# Nanobody design review: a putative restriction endonuclease from Streptomyces

The target is a putative restriction endonuclease from Streptomyces.

Target sequence: MLLVVEIVSKSNPKNDLVTKLDDYPRMGVPLYVVVDPRNGSIAVHSEPKDGPDGLRYRCSVPYGFGDVVPAGRWTFDTSALVRYR

Starting nanobody, numbered sequentially along the chain: EVQLVESGGGLVRAGGSLRLSCAASLRGIPVDSLVFGWFRQDPGKEREFVAAIIWSIGLKSYPDSVKGRFTISKDNARNAVYLQMNNLKPEDTAVYYCAVARFDGSDFGRFDYWGQGTQVTVSS

Backbone model:
Amino acid sequence: MLLVVEIVSKSNPKNDLVTKLDDYPRMGVPLYVVVDPRNGSIAVHSEPKDGPDGLRYRCSVPYGFGDVVPAGRWTFDTSALVRYR
Amino acid sequence: EVQLVESGGGLVRAGGSLRLSCAASLRGIPVDSLVFGWFRQDPGKEREFVAAIIWSIGLKSYPDSVKGRFTISKDNARNAVYLQMNNLKPEDTAVYYCAVARFDGSDFGRFDYWGQGTQVTVSS
């Protein structure tokens, strides 16, 4: 599993993001991209590494809708994304 | 139950353009739950990712090799995706496949349904 993309739900945005942010680095997922149409944000989490607080993503880069978002060998065009109303 | 039919391939000179189409028969699968992708393959080589679109939000992705030259798009009325290929190079010669994956927010690179492919040949 080389890349996971998560889209935050408008109607049921449970704590799935918190759980997955903890779980995916432990599963060896090298890249985790969170797309949040609630506020127009994108977060790219990378570099899962062991450390004093366990295996966690050590790099997190924020972007906004409309940005060109690099993630590993992938480039995302976010120009068509719109926020929830 | 997903059927994919590619069209629009052919022979074109370097620097030229082609537009590929992929028509999908989804039979009970909501299109908003899908990722559409384009892949290409030369005989005897591994399949190469070319473009993808998450249908529900329109998020598009490309490798560096085609960025700025290729554009994926969708047509909601026809359950179709397109690949506009501009400034074509001889190295773009391949069989191009349309593919579909279920998108549940976990595995973006695993495609379960594939078309039969369409040949693109770029002459110098």

All structures and outcomes here are computed predictions, with no experimental check.

## D104N and S106Y

With D104N and S106Y in CDR3, predicted affinity rises, and this mutant becomes the parent for subsequent changes. Position 104 has no stable contact as either Asp or Asn. Ser106 grazes the target's Leu3, Val4, Val5 and Tyr24, while Tyr106 grazes only Val4 and Tyr24. These faint contacts do not explain the gain, and neither change can be credited alone.

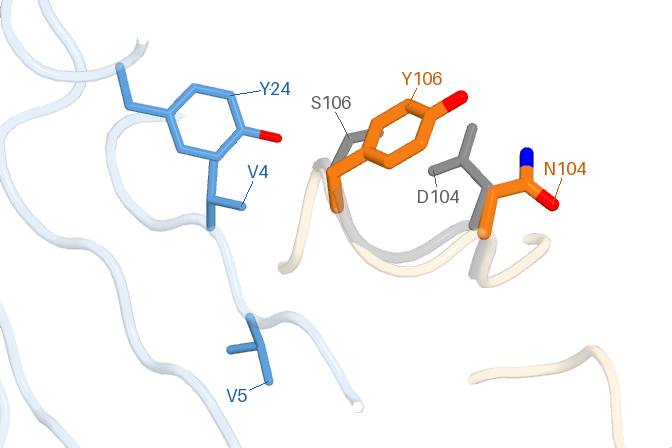
S106Y and D104N near target Val4, Val5 and Tyr24, with old side chains gray, new ones orange and target residues blue. Dashes in these pictures mark polar contacts in a single prediction; the description keeps to bonds found in a majority of the models.

## I57L, L59I and Y106G

Combining I57L and L59I in CDR2 with Y106G in CDR3 gives a mutant that underperforms the parent in silico. In the parent, Ile57 rests against target Ile7 and Leu81, and Leu59 against target Phe76, Thr78 and Leu81. The mutant cannot be placed reliably. Both CDR2 changes preserve hydrophobicity but move a branch point, so shape may matter here, although added flexibility from Gly106 could also be responsible.

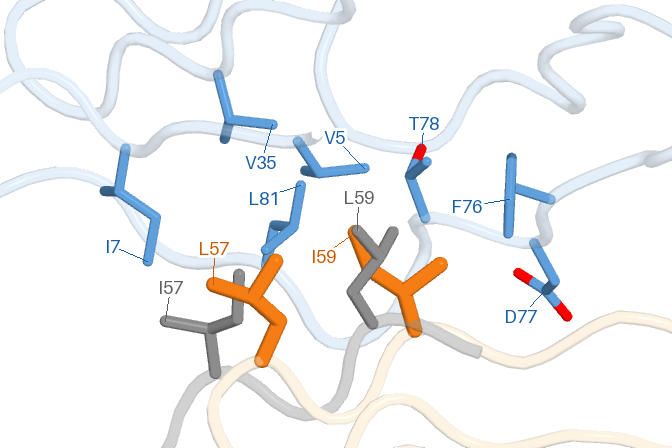
L59I and I57L among target residues including Ile7, Phe76, Thr78 and Leu81.

## Y106W

Y106W leaves predicted affinity essentially unchanged, so the parent keeps Tyr106. The tyrosine lightly touches target Val4 and Tyr24, whereas tryptophan brushes only Val4, and the binder's Phe103 loses its contact with target Val5. The larger ring appears to find nothing extra to bury.

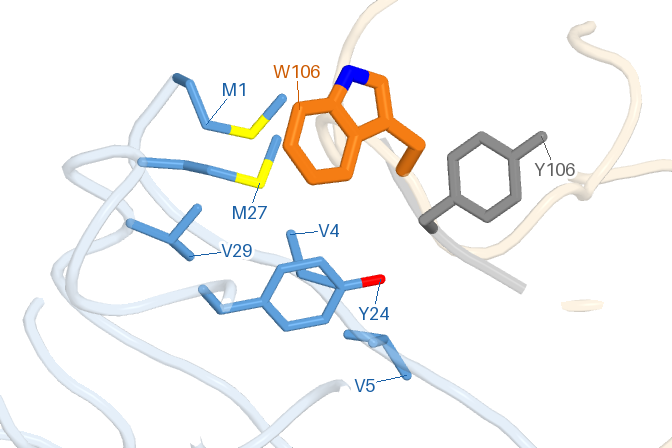
Y106W with nearby target residues including Val4, Val5 and Tyr24.

## G105P, Y106R and D107V

The CDR3 mutant carrying G105P, Y106R and D107V is far less likely to bind, by the model. The three parent residues only skim the target, mostly around its N-terminal strand, with Gly105 beside target Val4 and Val5. No dependable complex emerges for the mutant. Proline restricts the backbone and removes its amide hydrogen, which could be costly alongside a strand, but its effect is not isolated.

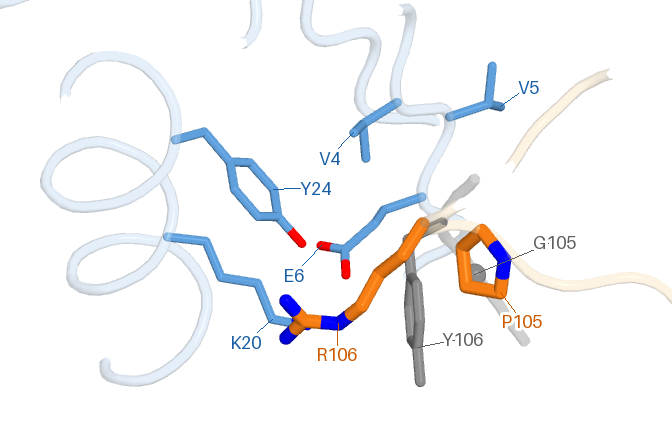
Y106R and G105P beside target Val4, Val5, Glu6, Lys20 and Tyr24.

## K60Y, G105L and D107Y

Together, K60Y in CDR2 and G105L and D107Y in CDR3 are predicted to destabilize the complex severely. The parent's Lys60 forms a backbone hydrogen bond with target Asp77, while its Gly105 and Asp107 lie loosely along the target's N-terminal strand. Bulkier residues may crowd either site, though the mutant's placement is too uncertain to show this.

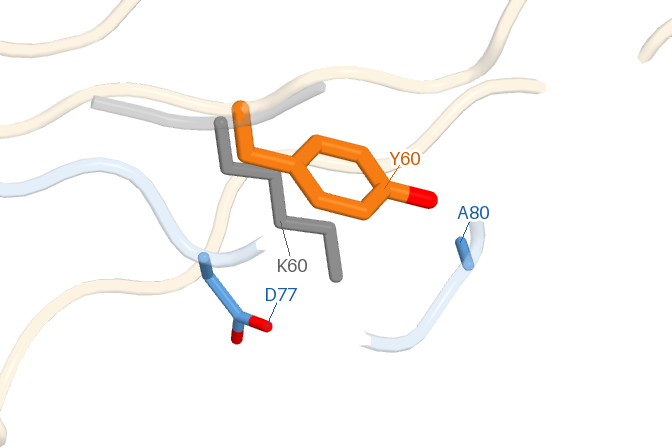
K60Y next to target Asp77 and Ala80.

## K60L and G105Y

When K60L is paired with G105Y, predicted affinity falls sharply. The model finds no convincing arrangement to replace the parent's, where Lys60 bonds to target Asp77 and Gly105 grazes target Val4 and Val5. Losing a positive charge near an aspartate and putting a ring where there was no side chain are both plausible causes.

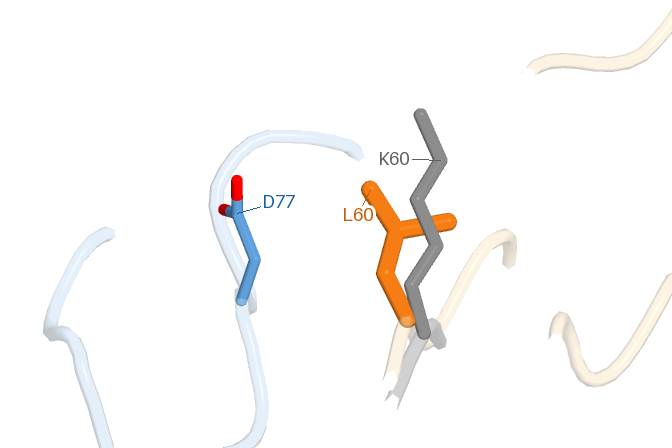
K60L alongside target Asp77.

## K60Q, Y106F and D107S

The mutant with K60Q, Y106F and D107S is predicted to bind much more weakly. It has no trustworthy pose, so the fate of the backbone bond to target Asp77 and the light CDR3 contacts around target Val4 is unknown. The binder retains Gly105 and gains no bulk, which suggests that the lost charges or the tyrosine hydroxyl matter more than crowding here.

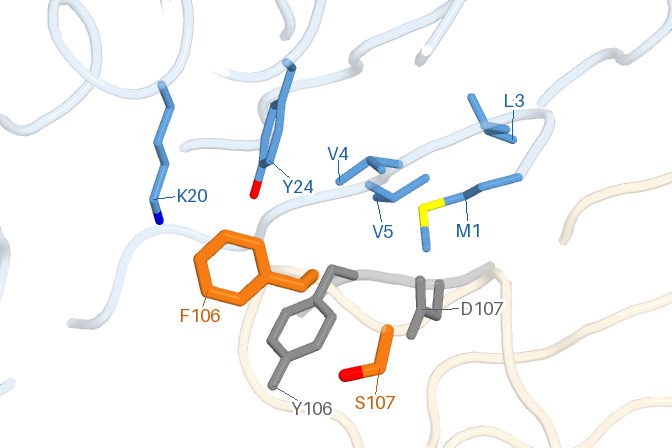
Y106F and D107S near target residues including Met1, Leu3, Val4 and Tyr24.

## L59Y

On its own, L59Y in CDR2 makes binding far less likely, by the model. Leu59 nestles against target Phe76, Thr78 and Leu81, where a strand runs into a loop, and with tyrosine the binder has no well-defined position. The likely reading is that this mostly nonpolar site suits a compact aliphatic side chain and cannot accommodate a long ring with a polar tip.

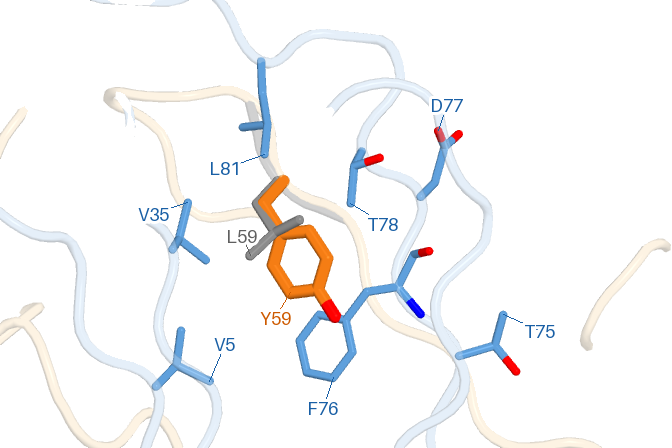
L59Y laid onto the parent's pose, with target residues including Phe76, Thr78 and Leu81.

## V31I, R102E and D107L

With V31I in CDR1 and R102E and D107L in CDR3, the nanobody is predicted to bind more tightly, and all three changes pass into the new parent. Positions 31 and 102 make no lasting target contact before or after. Where Asp107 only brushes target Met1, Leu3 and Val4, Leu107 packs against Leu3, Val5 and Phe76, a hydrophobic patch better matched to leucine than to a carboxylate.

New backbone hydrogen bonds join binder Gly105 to target Val5 and binder Asp64 to target Arg73. The binder's Lys60 also settles against target Asp77, while its Phe108 gives up target Val5. Leu107 is the most visible explanation, but the other two changes may contribute through loop shape or charge.

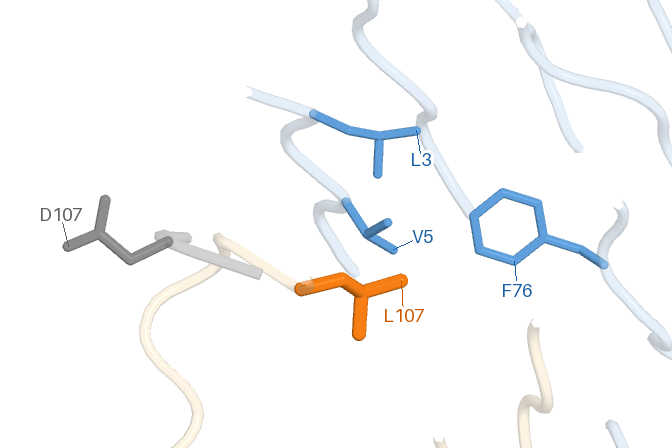
D107L with target Leu3, Val5 and Phe76, the earlier binder laid onto the mutant's pose.

## K60Y

Made alone, K60Y causes a steep fall in predicted affinity. The parent's Lys60 both bonds to the backbone of target Asp77 and lies against that residue, while the mutant cannot be positioned with confidence. Tyrosine could in principle make the same backbone bond, so the loss points to the side chain, perhaps lysine's slim shape and positive charge beside an acid.

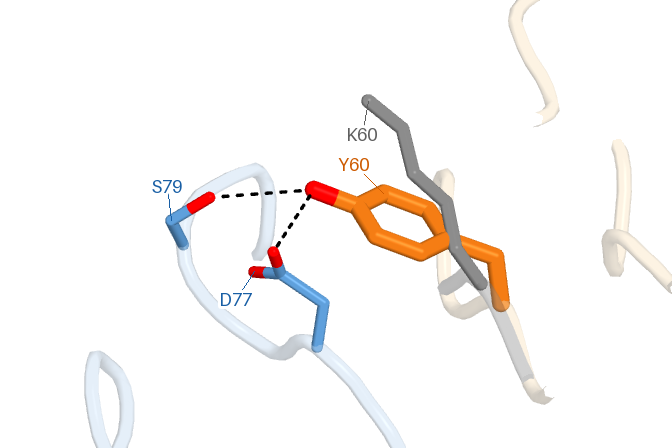
K60Y near target Asp77 and Ser79.

## I57N, F103T and F108L

The mutant combining I57N in CDR2 with F103T and F108L in CDR3 underperforms badly in silico. In the parent, Ile57 covers target Ile7 and Leu81, Phe103 also meets target Ile7, and Phe108 lies on target Leu3 and Trp74. The mutant's contacts are unresolved. Two polar replacements and a smaller hydrophobe probably strip away too much nonpolar packing, though their shares cannot be separated.

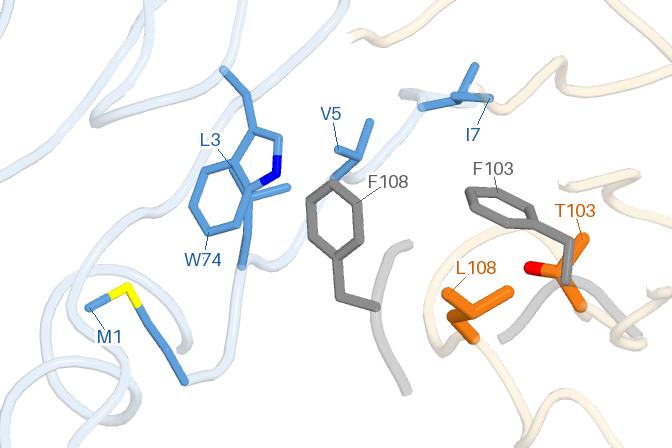
F108L and F103T laid onto the parent's pose, with target Met1, Leu3, Val5, Ile7 and Trp74.

## I29V, K60T and L107F

I29V, K60T and L107F, one in each CDR, are predicted to destabilize the complex greatly. Position 29 has no consistent contact either way. Thr60 keeps the backbone bond to target Asp77 but loses the packing. Phe107 trades leucine's contacts with target Leu3, Val5 and Phe76 for a backbone bond to Val5.

CDR3 appears to slide along the strand: Gly105 bonds to target Ile7 instead of Val5, and Tyr106 moves from target Val4 to Glu6. Binder Asp64 also loses its bond to target Arg73. The new hydrogen bonds apparently do not repay these losses.

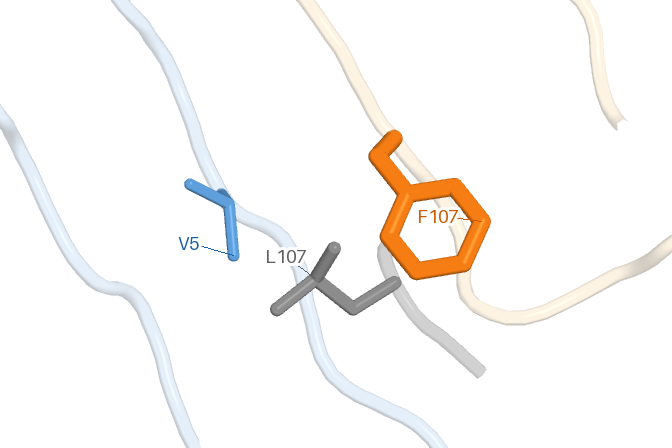
L107F beside target Val5, with the parent laid onto the mutant's pose.

## L107P and F108A

After L107P and F108A in CDR3, predicted binding is much weaker. The parent's Leu107 and Phe108 together cover target Leu3, Val5, Trp74 and Phe76, and the mutant yields no credible pose. Alanine removes an aromatic ring and proline constrains the backbone, so the pair probably dismantles this hydrophobic contact.

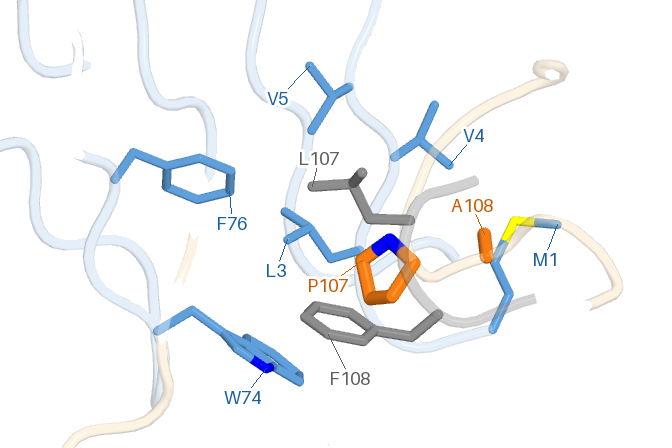
L107P and F108A facing target residues including Leu3, Val5, Trp74 and Phe76.

## K60R, F103L and L107I

K60R, F103L and L107I together lower predicted affinity by a wide margin. Arg60 retains lysine's contacts and adds a salt bridge to target Asp77 and a hydrogen bond to target Ser79. Leu103 still meets target Ile7. Ile107, however, leaves the target's Leu3, Val5 and Phe76 for Leu2.

Binder Gly105 loses its bond to target Val5, while binder Phe108 gains a backbone bond to target Leu3 and packing on Phe76. The CDR3 rearrangement may outweigh the added polar contacts, and arginine's own effect remains unknown.

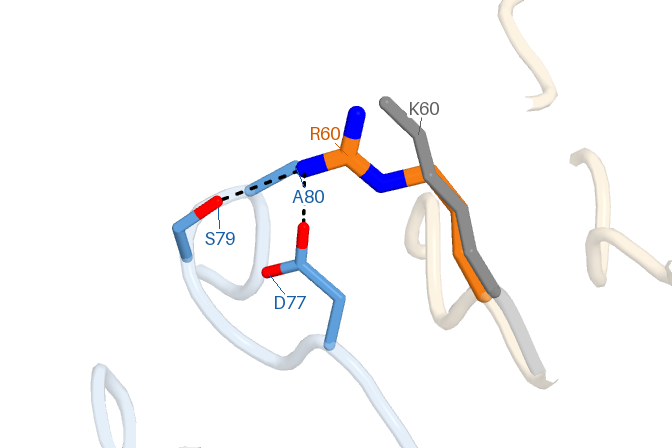
K60R with target Asp77, Ser79 and Ala80.

## F111Y

The single CDR3 change F111Y outperforms the parent in silico and is carried forward. Neither Phe111 nor Tyr111 holds a steady contact with the target, so direct contacts do not account for the gain. The added hydroxyl might help support the loop's conformation.

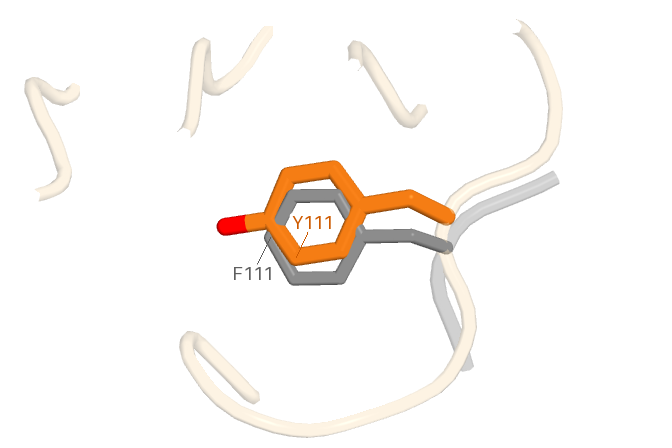
F111Y, with no target residue close enough to be drawn.

## D112E

With D112E in CDR3, the nanobody is about as likely to bind as its parent, by the model, and Asp112 stays. Neither residue engages the target consistently, which fits the lack of effect from lengthening the side chain while keeping its charge.

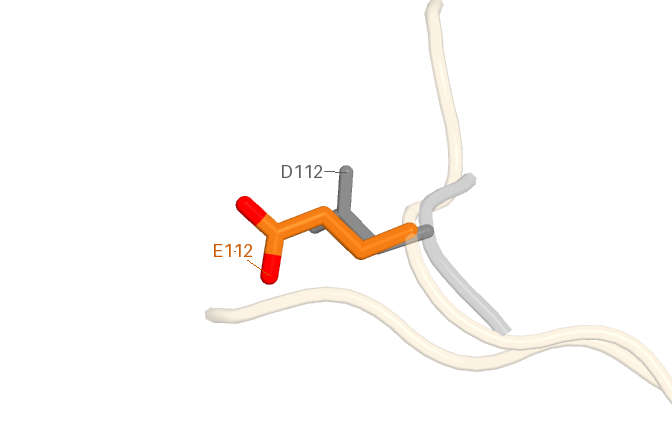
D112E, without any target residue near enough to show.

## L59W and L107F

Pairing L59W in CDR2 with L107F in CDR3 sends predicted affinity far below the parent's. Leu59 contacts target Phe76, Thr78 and Leu81, and in this parent Leu107 contacts target Val5 and Phe76. The mutant has no reliable placement. Aromatic rings may fit poorly at both sites, in line with L59Y and the earlier mutant containing L107F.

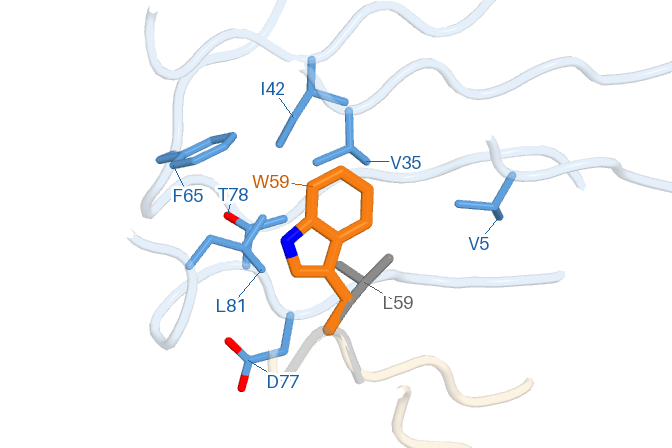
L59W laid onto the parent's pose, among target residues including Val35, Thr78 and Leu81.

## L59M, F103L and G105D

The mutant with L59M, F103L and G105D is predicted to bind far more weakly, and the parent stands. Met59 keeps leucine's contacts and also reaches target Val35. Leu103 holds target Ile7 but loses Val5, which Phe103 touches in this parent. Asp105 loses glycine's backbone bond to target Val5 and has no stable contact.

Binder Lys60 also stops packing against target Asp77, and binder Asp64 disengages from target Arg73. A charged side chain at 105 beside a hydrophobic strand is a reasonable suspect, but it is not tested alone.

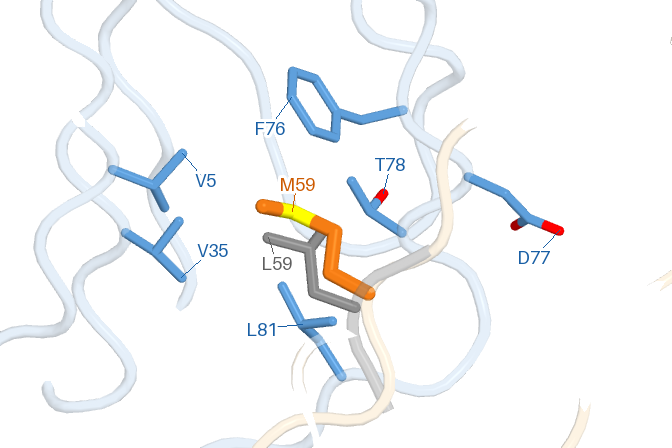
L59M among target residues including Val35, Phe76, Thr78 and Leu81.

## The final design

The best design carries V31I, R102E, D104N, S106Y, D107L and F111Y, and it far outperforms the starting nanobody in silico, with a confidently predicted interface.

Final sequence: EVQLVESGGGLVRAGGSLRLSCAASLRGIPIDSLVFGWFRQDPGKEREFVAAIIWSIGLKSYPDSVKGRFTISKDNARNAVYLQMNNLKPEDTAVYYCAVAEFNGYLFGRYDYWGQGTQVTVSS

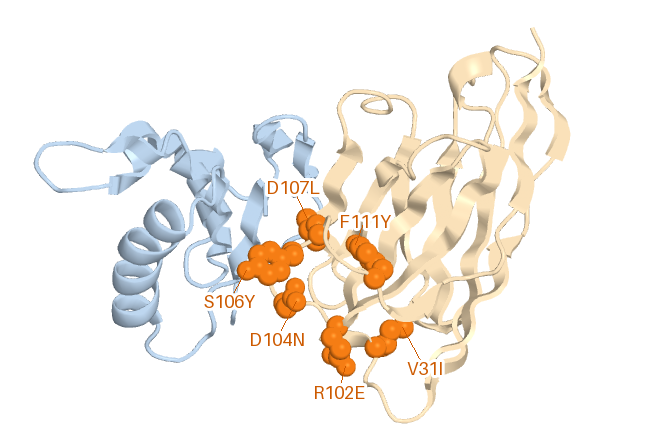
The whole final complex, with the target pale blue, the binder pale orange and side chains that differ from the start as orange spheres.

## What this target wants from a binder

The predictions favor hydrophobic coverage of two target segments, Leu3 to Ile7 and Trp74 to Leu81. In CDR2 this means aliphatic side chains: Ile54 and Ile57 on target Ile7, and Leu59 against target Phe76, Thr78 and Leu81. In CDR3 it means Leu107 on target Val5 and Phe76, with aromatic Phe103 on target Val5 and Ile7 and Phe108 on target Leu3 and Trp74. Framework Phe49 also covers that tryptophan.

Backbone hydrogen bonds align the modelled interface, joining binder Lys60, Tyr62, Asp64 and Gly105 to target Asp77, Thr75, Arg73 and Val5, respectively. The predictions favor keeping lysine at 60 and glycine at 105, since every mutant replacing either fares much worse, although only K60Y is isolated. Binder position 106 accepts tyrosine or tryptophan, and tyrosine is preferred to phenylalanine at 111 despite making no steady contact.

The clearest things to avoid are tyrosines at binder positions 59 and 60. Combined changes also argue, less directly, against shrinking Phe103 or Phe108 and against phenylalanine, isoleucine or proline at 107. Extra contacts are no guarantee of higher predicted affinity when they come with a loss of the existing packing and backbone pairing.